A protein surface that mixes nonpolar side chains, exposed backbone and charges of both signs poses a problem of balance: a partner must displace water from the oily parts without leaving polar groups stranded. The target here is liver fatty acid-binding protein from the pig, and the binder is an antibody Fv. Every structure and binding effect described is predicted, and none is measured.

Target sequence: MNFSGKYQVQSQENFEAFMKAVGLPDELIQKGKDIKGTSEIVQNGKHFKLTITTGSKVVQNEFTLGEECEMETLTGEKVKTVVQLEGDNKLVTTFKGIKSVTELNGDIITSTMTLGDIVFKRISKRI

Starting design: VH: QVQLVQSGAEVKKPGASVKVSCKAFGYNFTAYRMHWVRQAPGQGLEWVGWIYPEDGETNYAQKFQGRVTMTRDTSISTAYMELSRLRSDDTAVYYCARTMPLISGLRIWGQGTMVTVSS VL: DIQMTQSPSSVSASVGDRVTIACRASESISKKLNWYQQRPGKAPQLLIYAATNLHSGVPSRFSGSGSGTDFTLTINSLQPEDFATYYCQQHYDDSWTFGGGTKLEIK

This is the structural model for those sequences.
Amino acid sequence: MNFSGKYQVQSQENFEAFMKAVGLPDELIQKGKDIKGTSEIVQNGKHFKLTITTGSKVVQNEFTLGEECEMETLTGEKVKTVVQLEGDNKLVTTFKGIKSVTELNGDIITSTMTLGDIVFKRISKRI
Amino acid sequence: QVQLVQSGAEVKKPGASVKVSCKAFGYNFTAYRMHWVRQAPGQGLEWVGWIYPEDGETNYAQKFQGRVTMTRDTSISTAYMELSRLRSDDTAVYYCARTMPLISGLRIWGQGTMVTVSS
Amino acid sequence: DIQMTQSPSSVSASVGDRVTIACRASESISKKLNWYQQRPGKAPQLLIYAATNLHSGVPSRFSGSGSGTDFTLTINSLQPEDFATYYCQQHYDDSWTFGGGTKLEIK
Repeated sequence: MNFSGKYQVQSQENFEAFMKAVGLPDELIQKGKDIKGTSEIVQNGKHFKLTITTGSKVVQNEFTLGEECEMETLTGEKVKTVVQLEGDNKLVTTFKGIKSVTELNGDIITSTMTLGDIVFKRISKRI
Repeated sequence: QVQLVQSGAEVKKPGASVKVSCKAFGYNFTAYRMHWVRQAPGQGLEWVGWIYPEDGETNYAQKFQGRVTMTRDTSISTAYMELSRLRSDDTAVYYCARTMPLISGLRIWGQGTMVTVSS
Repeated sequence: DIQMTQSPSSVSASVGDRVTIACRASESISKKLNWYQQRPGKAPQLLIYAATNLHSGVPSRFSGSGSGTDFTLTINSLQPEDFATYYCQQHYDDSWTFGGGTKLEIK
């Protein structure tokens, strides 16, 4: 399974509740709730480069599956984590009590972030 | 609901030790460092250190090196701070605290534990 | 350790006033500076992180500014609930430090 591609956000669920729970300021939550961003994934074997664009803000991260990495979050904080591939289509990681699952099926990425009882879901399509 | 609940007030003699507990509720205890902050009566906040419950790694303020020990019991989601060789100027409220997931500010605080050191 | 110096140590003000509180770091801490509010008998509450960002639910009359060594907290149009003690705190290195606090009293 190759994750490489450009993806356009189609829909999302629980954006406000999730972003408030993780500490995003109210101003940024209101500005971001209606923005449909894009992402670009470049995969070479076990190595990934992710570029996420939301309006004018661009966040870039790199990781290698199974190796500890430092990732920049949407608040500018840096976290250490390990990204694993489950099966052949799921990228799974946990950081700061958040479980993140990114599943690729065909041209659709389903991203789920879980913090306690709050489940944020984002669906993106390859373009 | 994310919550930190601390043990009750303690009265100690100089030279003794005190161990304060902080039980975590409503979140993955091992995923966050537990910070300890103290405040003497009428004084400001003073950072004591942190423990990372996943592996037990600790980091202490230089002032407390050699007198403070932070531990945890992950089976009951509880962190501990022990301060030894107590002096009267260790009299303070001791707080445990945790950050929000994606910011390095202390948002979640325990109710505080008053430790009084007197002859 | 990075020393954090707050001034003034106390200030008396009236409802509706504008108040500015200063915090100085002994070395550059970039924008890794938080502000806390503490009401009497209560645990501290996070107001501002990364020097300028209002934490969720914090009224817009609060603002933070600065970078490097010099930081300010400003309260525009002071309200009765704002009478409290305010602390700055750096997290630039692993050894966190607080300022000495600024007590804001009603006049």

Antibody residues carry the label VH or VL, and all others belong to the target. Numbering runs sequentially along each chain. Each trial alters the incumbent, the best design so far, beginning with a starting design that has no reliable placement on the target.

The first trial makes VH p.Tyr52Phe, in CDR-H2. The predicted verdict is a probably impaired binder. The change removes a hydroxyl and keeps the ring, but neither version is placed well enough for contacts to explain the result.

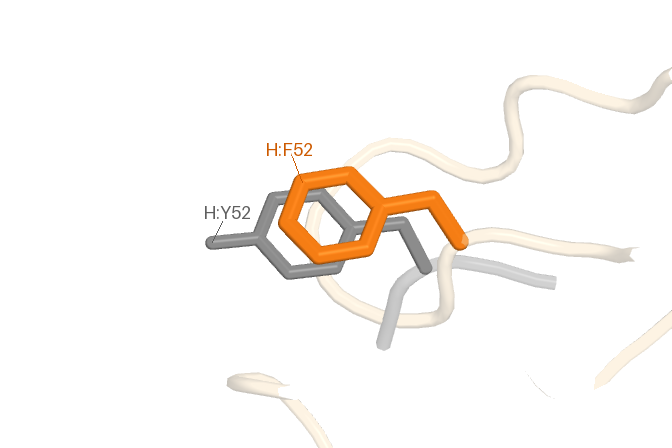
VH p.Tyr52Phe, with the old side chain gray and the new one orange; target residues, blue in close-ups, are too distant to appear here. Only one of the repeated predictions is pictured each time, with dashes for its possible hydrogen bonds; the text counts only contacts that most of the models share.

Binding affinity following VH p.Met100Ile, in CDR-H3, is predicted to be lower. A flexible side chain gives way to one branched beside the backbone. Without a settled binding geometry the cause remains open, and the starting design stays.

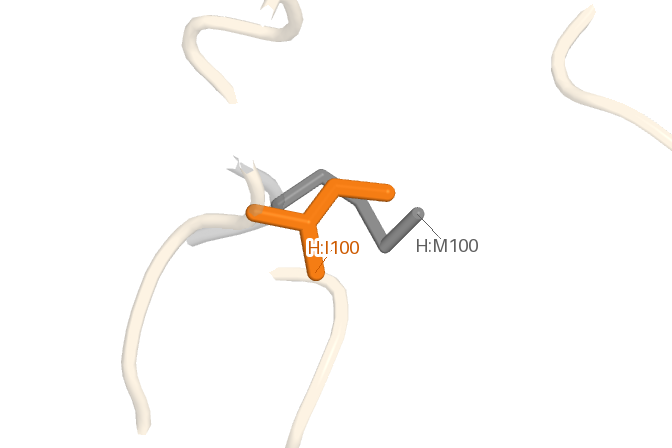
VH p.Met100Ile, with the old binder overlaid on the new pose and no target residue near enough to draw.

With VL p.Ser56Tyr, in CDR-L2, predicted binding probably goes down. A large phenol replaces a small alcohol, but the complex remains too uncertain to assign the ring a partner. Serine is kept.

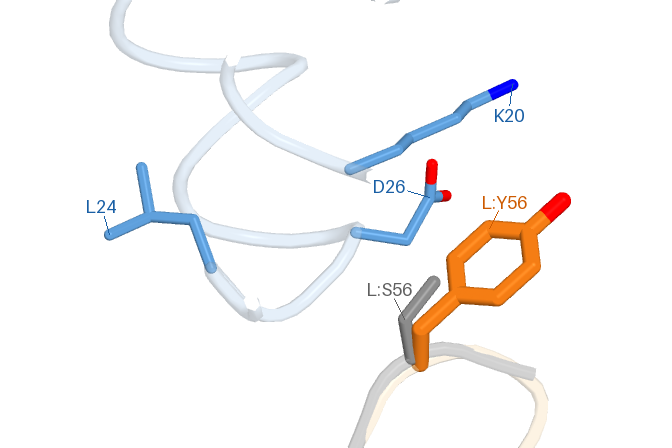
VL p.Ser56Tyr, with target Lys20, Leu24 and Asp26.

The next trial combines VH p.Asn28Thr, VH p.Thr99Glu, VL p.Asn53Tyr and VL p.His91Tyr. Our model estimates that they boost binding greatly, and all four are carried forward.

A defined interface now appears. In CDR-H1, VH Thr28 rests against Gly116 and hydrogen-bonds to Asp117, while VH Glu99 in CDR-H3 just reaches Lys96. VL Tyr53 in CDR-L2 lies against Pro25 and Glu27, and VL Tyr91 in CDR-L3 hydrogen-bonds to Glu77. Tyrosine plausibly suits both places, offering a flat face to proline and a hydroxyl to a carboxylate, although no single change can take the credit.

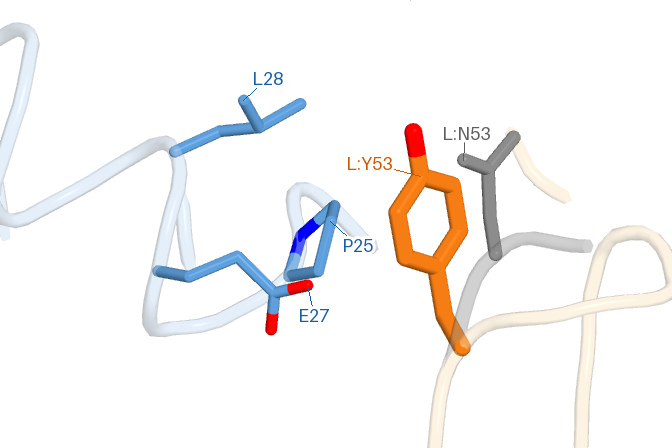
VL p.Asn53Tyr, with target Pro25, Glu27 and Leu28.

As a variant of this incumbent, VH p.Tyr52Phe with VH p.Met100Gln is a stronger predicted binder, and it takes over. VH Phe52 settles against Gly97, which the tyrosine only grazes. VH Gln100 keeps methionine's contact with Gly23 and adds Val22, although VH Pro101 loses its own contact there. Closer packing at either changed position may contribute. The same phenylalanine is probably unfavorable in the starting design, so either its effect depends on context or the glutamine outweighs it.

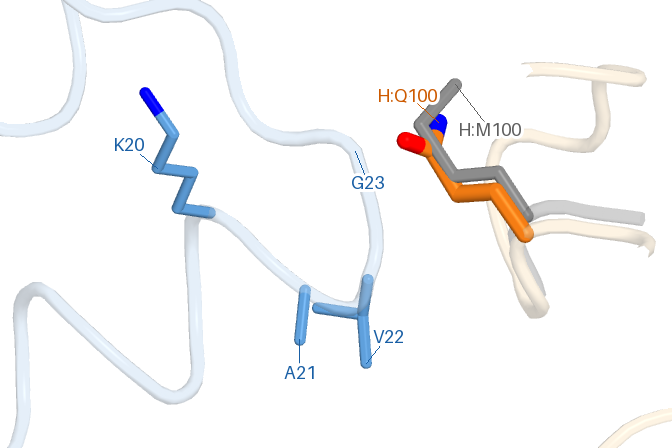
VH p.Met100Gln, with target Lys20, Ala21, Val22 and Gly23.

For VH p.Arg33Asp together with VL p.Tyr53Ile, the computed verdict is a severely impaired binder, and neither change is kept. In CDR-H1, VH Asp33 forms a salt bridge with Lys96, replacing a close approach of like charges. Yet VL Ile53 only brushes Pro25, which the tyrosine covers. Contacts shift elsewhere too: VH Phe52 moves from Gly97 to Lys96, and VH Thr28 loses its hydrogen bond to the Asp117 backbone. Either change could be responsible, but an attractive charge pair evidently does not guarantee a better interface.

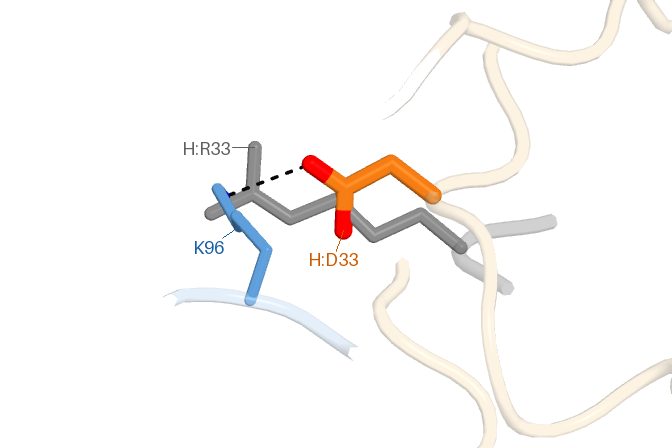
VH p.Arg33Asp, with target Lys96.

Predicted affinity following VH p.Gln100Thr turns out higher, and threonine joins the incumbent. The shorter side chain holds Val22 and releases Gly23. Meanwhile VH Arg33 comes to lie against Lys96, and the framework residue VL Tyr49 trades its packing and hydrogen bond at Gly23 for contact with Pro25. Since threonine gains no partner itself, the benefit may come from this wider adjustment.

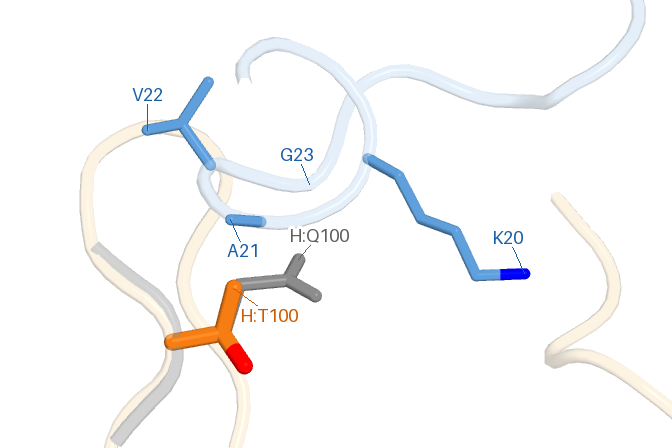
VH p.Gln100Thr, with target Lys20, Ala21, Val22 and Gly23.

With VH p.Ile103Phe, in CDR-H3, modelled binding goes up, and the change is kept. The isoleucine touches Gly23, Leu24, Thr75 and Glu77 and shares a backbone hydrogen bond with Val22. Phenylalanine gives up that bond but retains the packing and extends it to Pro25, suggesting that a broad ring better spans these two stretches of the target.

Elsewhere, VH Glu99 forms a salt bridge with Lys96, VH Phe52 meets the same lysine, and VH Ala31 meets Leu115. These gains appear to help offset VH Thr100 leaving Val22 and VH Leu102 leaving Thr73 and Thr75.

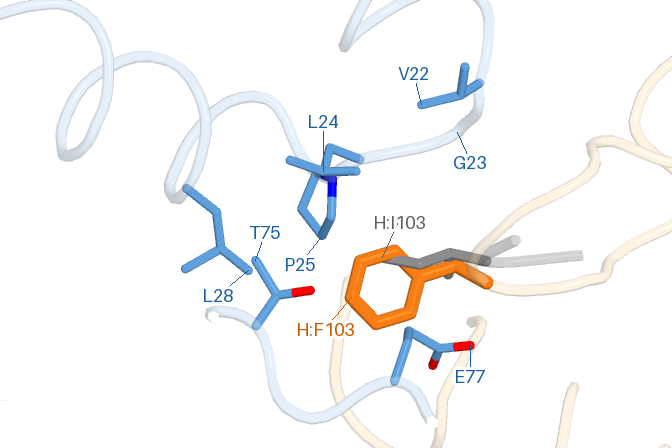
VH p.Ile103Phe, with target residues including Gly23, Leu24, Pro25, Thr75 and Glu77.

For VL p.Tyr49Trp paired with VL p.Tyr91His, our model estimates diminished binding, so both tyrosines stay. The larger VL Trp49 reaches Leu24 and Thr75 as well as Pro25, while VL His91, like the tyrosine it replaces, only skims Glu77. However, VH Phe103 loses Pro25, and VH Leu102 loses a backbone hydrogen bond with Val22. The indole may compete with CDR-H3 for the same surface, though its effect cannot be separated from that of the histidine.

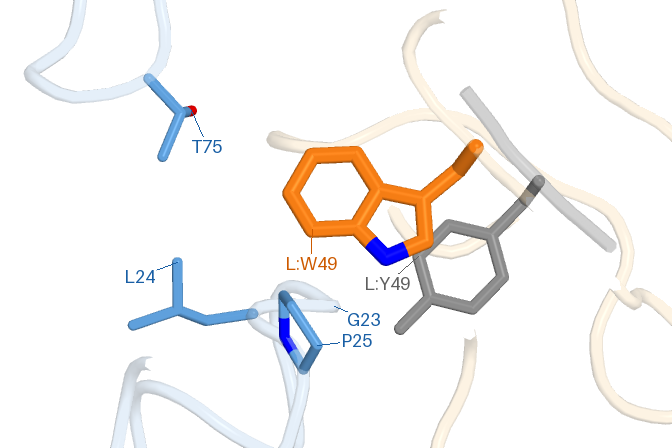
VL p.Tyr49Trp, with target Gly23, Leu24, Pro25 and Thr75.

The variant bearing VH p.Ala31Gly, VH p.Glu99Asp, VH p.Arg107Gly and VL p.Lys32Tyr is expected to bind far more weakly than the incumbent and is set aside. It has no dependable docking geometry, so only the former contacts offer clues. The changes remove the VH Ala31 methyl beside Leu115, shorten the acid that pairs with Lys96, and delete the side chain of VH Arg107, a CDR-H3 residue that lies against Gly23 and hydrogen-bonds to its backbone. They also replace VL Lys32 in CDR-L1, which lightly touches Lys78. Several losses may add together.

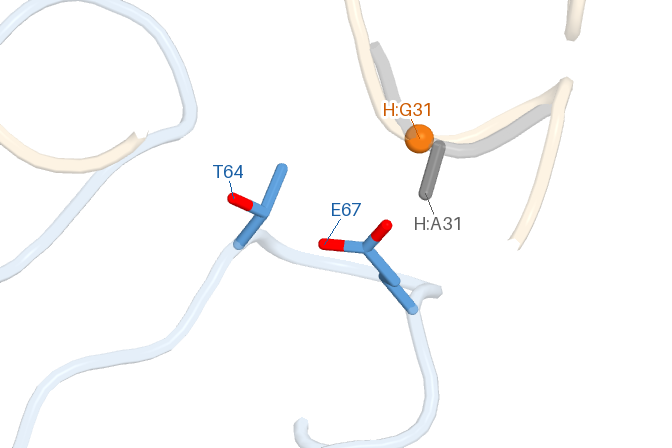
VH p.Ala31Gly, with the old binder overlaid on the new pose, and target Thr64 and Glu67.

Another trial joins VH p.Phe103Pro, VH p.Arg107Pro, VL p.Lys32Tyr and VL p.Asp93Thr. The predicted verdict is an impaired binder, and the incumbent stands. Of the phenylalanine's partners, VH Pro103 keeps only Thr75, and VH Pro107 has no lasting hold on the target. VL Tyr32 gains packing against Glu77 and a hydrogen bond to the Lys78 backbone, while VL position 93, in CDR-L3, makes no persistent contact in either form. The new contacts apparently fail to repay what CDR-H3 surrenders around Gly23.

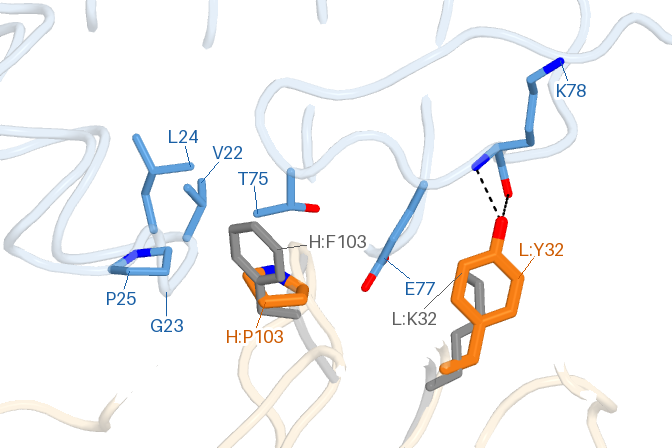
VH p.Phe103Pro and VL p.Lys32Tyr, with target Val22 to Pro25, Thr75, Glu77 and Lys78.

Computed affinity following VH p.Thr100Gln turns out essentially unchanged, and threonine remains. Both residues rest against Gly23 in this setting. New hydrogen bonds, including VH Arg107 to the Lys20 backbone and VL Ser56 to Asp26, may balance packing that VH Ala31 loses at Leu115 and VH Leu102 loses at Phe95. Threonine's earlier advantage is thus no longer evident once VH Phe103 is present.

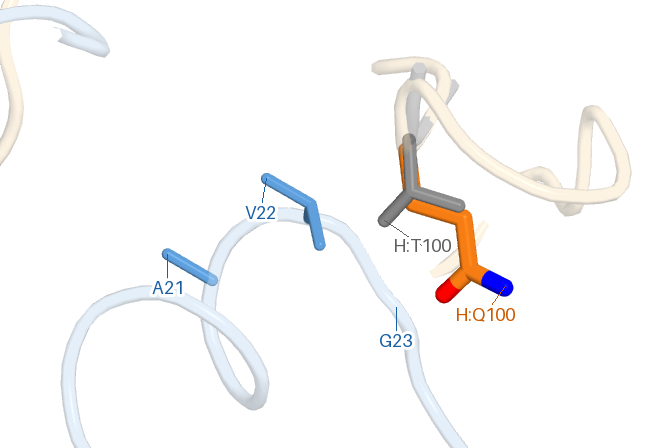
VH p.Thr100Gln, with target Ala21, Val22 and Gly23.

With VH p.Thr100Asn, predicted binding goes down, and the change is dropped. Asparagine exchanges the packing at Gly23 for a hydrogen bond to the Ala21 backbone. VL Lys32 and VL Tyr91 gain polar links to Glu77, but VH Ala31, VH Leu102 and VH Phe103 part from Leu115, Phe95 and Gly23, respectively. Since glutamine is tolerated, the difficulty may lie in how the shorter amide positions the loop.

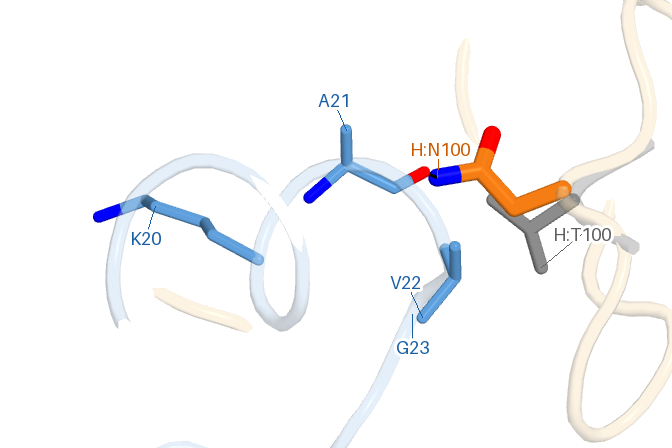
VH p.Thr100Asn, with target Lys20, Ala21, Val22 and Gly23.

For the combination of VH p.Arg33Tyr, VH p.Thr100Tyr, VH p.Phe103Pro and VH p.Gly105Ala, our model estimates sharply diminished binding, and none is adopted. VH Tyr33 still lies against Lys96, VH Tyr100 covers Ala21 as well as Gly23, and neither residue at VH position 105 holds the target steadily. VH Pro103 retains Thr75 and Glu77 but abandons Gly23, Leu24 and Pro25. Loss of the aromatic ring is a plausible contributor, although this trial does not isolate it.

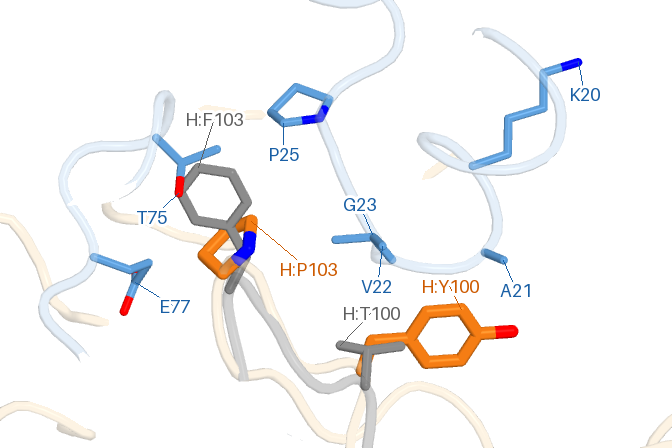
VH p.Phe103Pro and VH p.Thr100Tyr, with target Lys20 to Gly23, Pro25, Thr75 and Glu77.

As a variant of the incumbent, VH p.Arg33Tyr alone is a slightly weaker predicted binder, so arginine stays. Tyrosine preserves the contact with Lys96 and removes the neighboring positive charge, and VL Lys32 gains a salt bridge with Glu77. Against this, VH Phe52 loses Lys96 and VH Ala31 loses Leu115. Any relief of repulsion seems too small to pay, perhaps because VH Glu99 already offsets the lysine's charge.

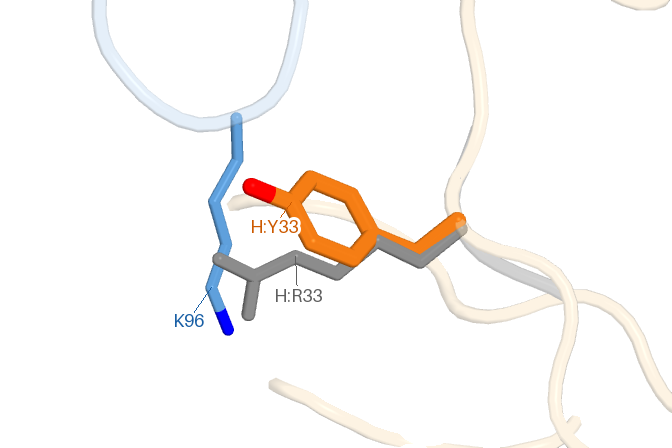
VH p.Arg33Tyr, with target Lys96.

For VH p.Phe103Gly, the modelled verdict is a severely impaired binder, and phenylalanine is retained. The ring spanning Gly23, Leu24, Pro25, Thr75 and Glu77 is gone, and the antibody no longer has a well-defined position on the target. This single change shows how much depends on the residue, probably through its packing, though glycine may also loosen the loop.

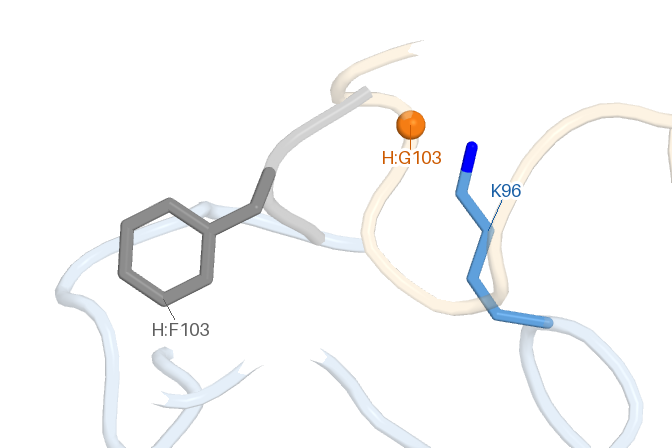
VH p.Phe103Gly, with the old binder overlaid on the new pose, and target Lys96.

Affinity following VH p.Thr100His with VL p.Tyr49Phe is predicted to be far lower, and the pair is discarded. One change puts a bulkier ring where threonine meets Gly23, and the other strips the hydroxyl from a tyrosine lying against Pro25. The resulting complex is too uncertain for contacts to tell which matters more.

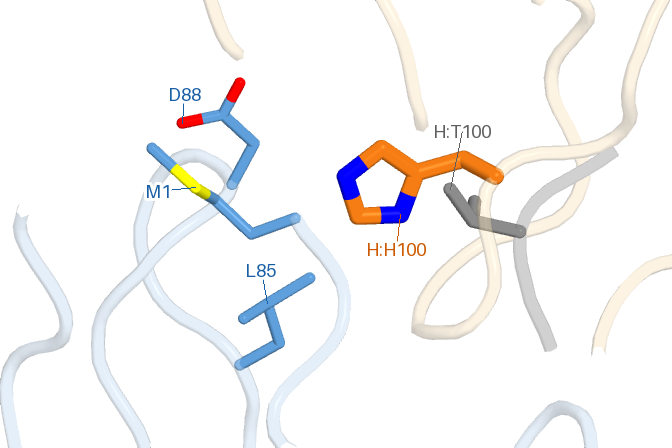
VH p.Thr100His, with the old binder overlaid on the new pose, and target Met1, Leu85 and Asp88.

With VH p.Phe103Pro and VL p.Lys32Tyr, computed binding goes down steeply, and the incumbent stands. The changes replace the broadly engaged phenylalanine and a lysine at the edge of Lys78, and no trustworthy arrangement emerges. The result agrees with every other removal of VH Phe103, although the tyrosine is never tested alone.

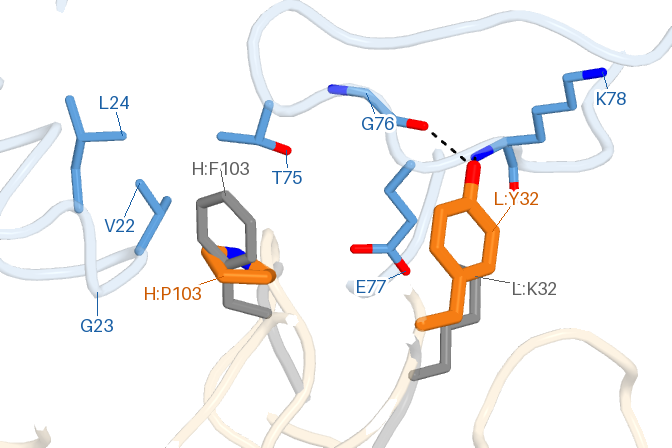
VH p.Phe103Pro and VL p.Lys32Tyr, with target Val22 to Leu24 and Thr75 to Lys78.

The best design overall is the incumbent established by VH p.Ile103Phe, predicted to bind far better than the start. It also carries VH p.Asn28Thr, VH p.Tyr52Phe, VH p.Thr99Glu, VH p.Met100Thr, VL p.Asn53Tyr and VL p.His91Tyr.

Final design: VH: QVQLVQSGAEVKKPGASVKVSCKAFGYTFTAYRMHWVRQAPGQGLEWVGWIFPEDGETNYAQKFQGRVTMTRDTSISTAYMELSRLRSDDTAVYYCARETPLFSGLRIWGQGTMVTVSS VL: DIQMTQSPSSVSASVGDRVTIACRASESISKKLNWYQQRPGKAPQLLIYAATYLHSGVPSRFSGSGSGTDFTLTINSLQPEDFATYYCQQYYDDSWTFGGGTKLEIK

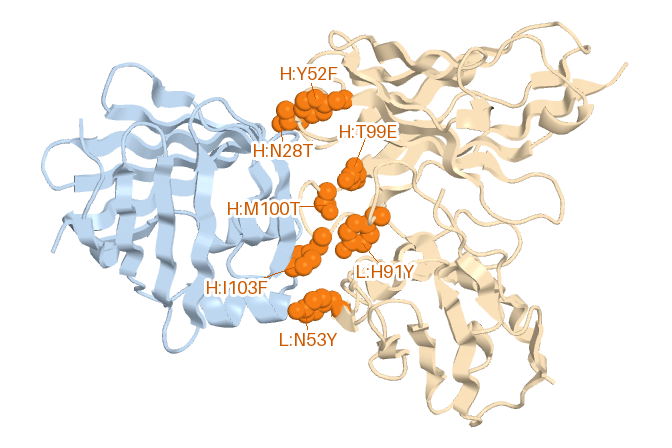
The whole final complex, with the target pale blue, the binder pale orange and side chains that differ from the start as orange spheres.

The predictions favor an interface centered on CDR-H3, with the clearest preference being a broad aromatic side chain at VH 103 that links Gly23, Leu24 and Pro25 to Thr75 and Glu77. Beside it, nonpolar VH Pro101 and VH Leu102, neither of them varied, together cover Val22, Phe95, Ile98 and Leu115, while VH Arg107 hydrogen-bonds to the Gly23 backbone. Threonine or glutamine suits VH 100. Lys96 is met by an acid at VH 99, a hydrogen bond from VH Ser104, and packing from VH Arg33 and VH Phe52. At the margins, VL Tyr49 and VL Tyr53 lie against Pro25, VH Ala31 and VH Tyr32 against Leu115, and VH Thr28 against Gly116, though their individual worth is untested.

The same predictions disfavor glycine at VH 103 and asparagine at VH 100 and, on the evidence of combined changes only, proline at VH 103 and rings at VH 100. Above all, they favor preserving the existing packing, since a new salt bridge or hydrogen bond repeatedly fails to improve a design whose nonpolar contacts slip elsewhere.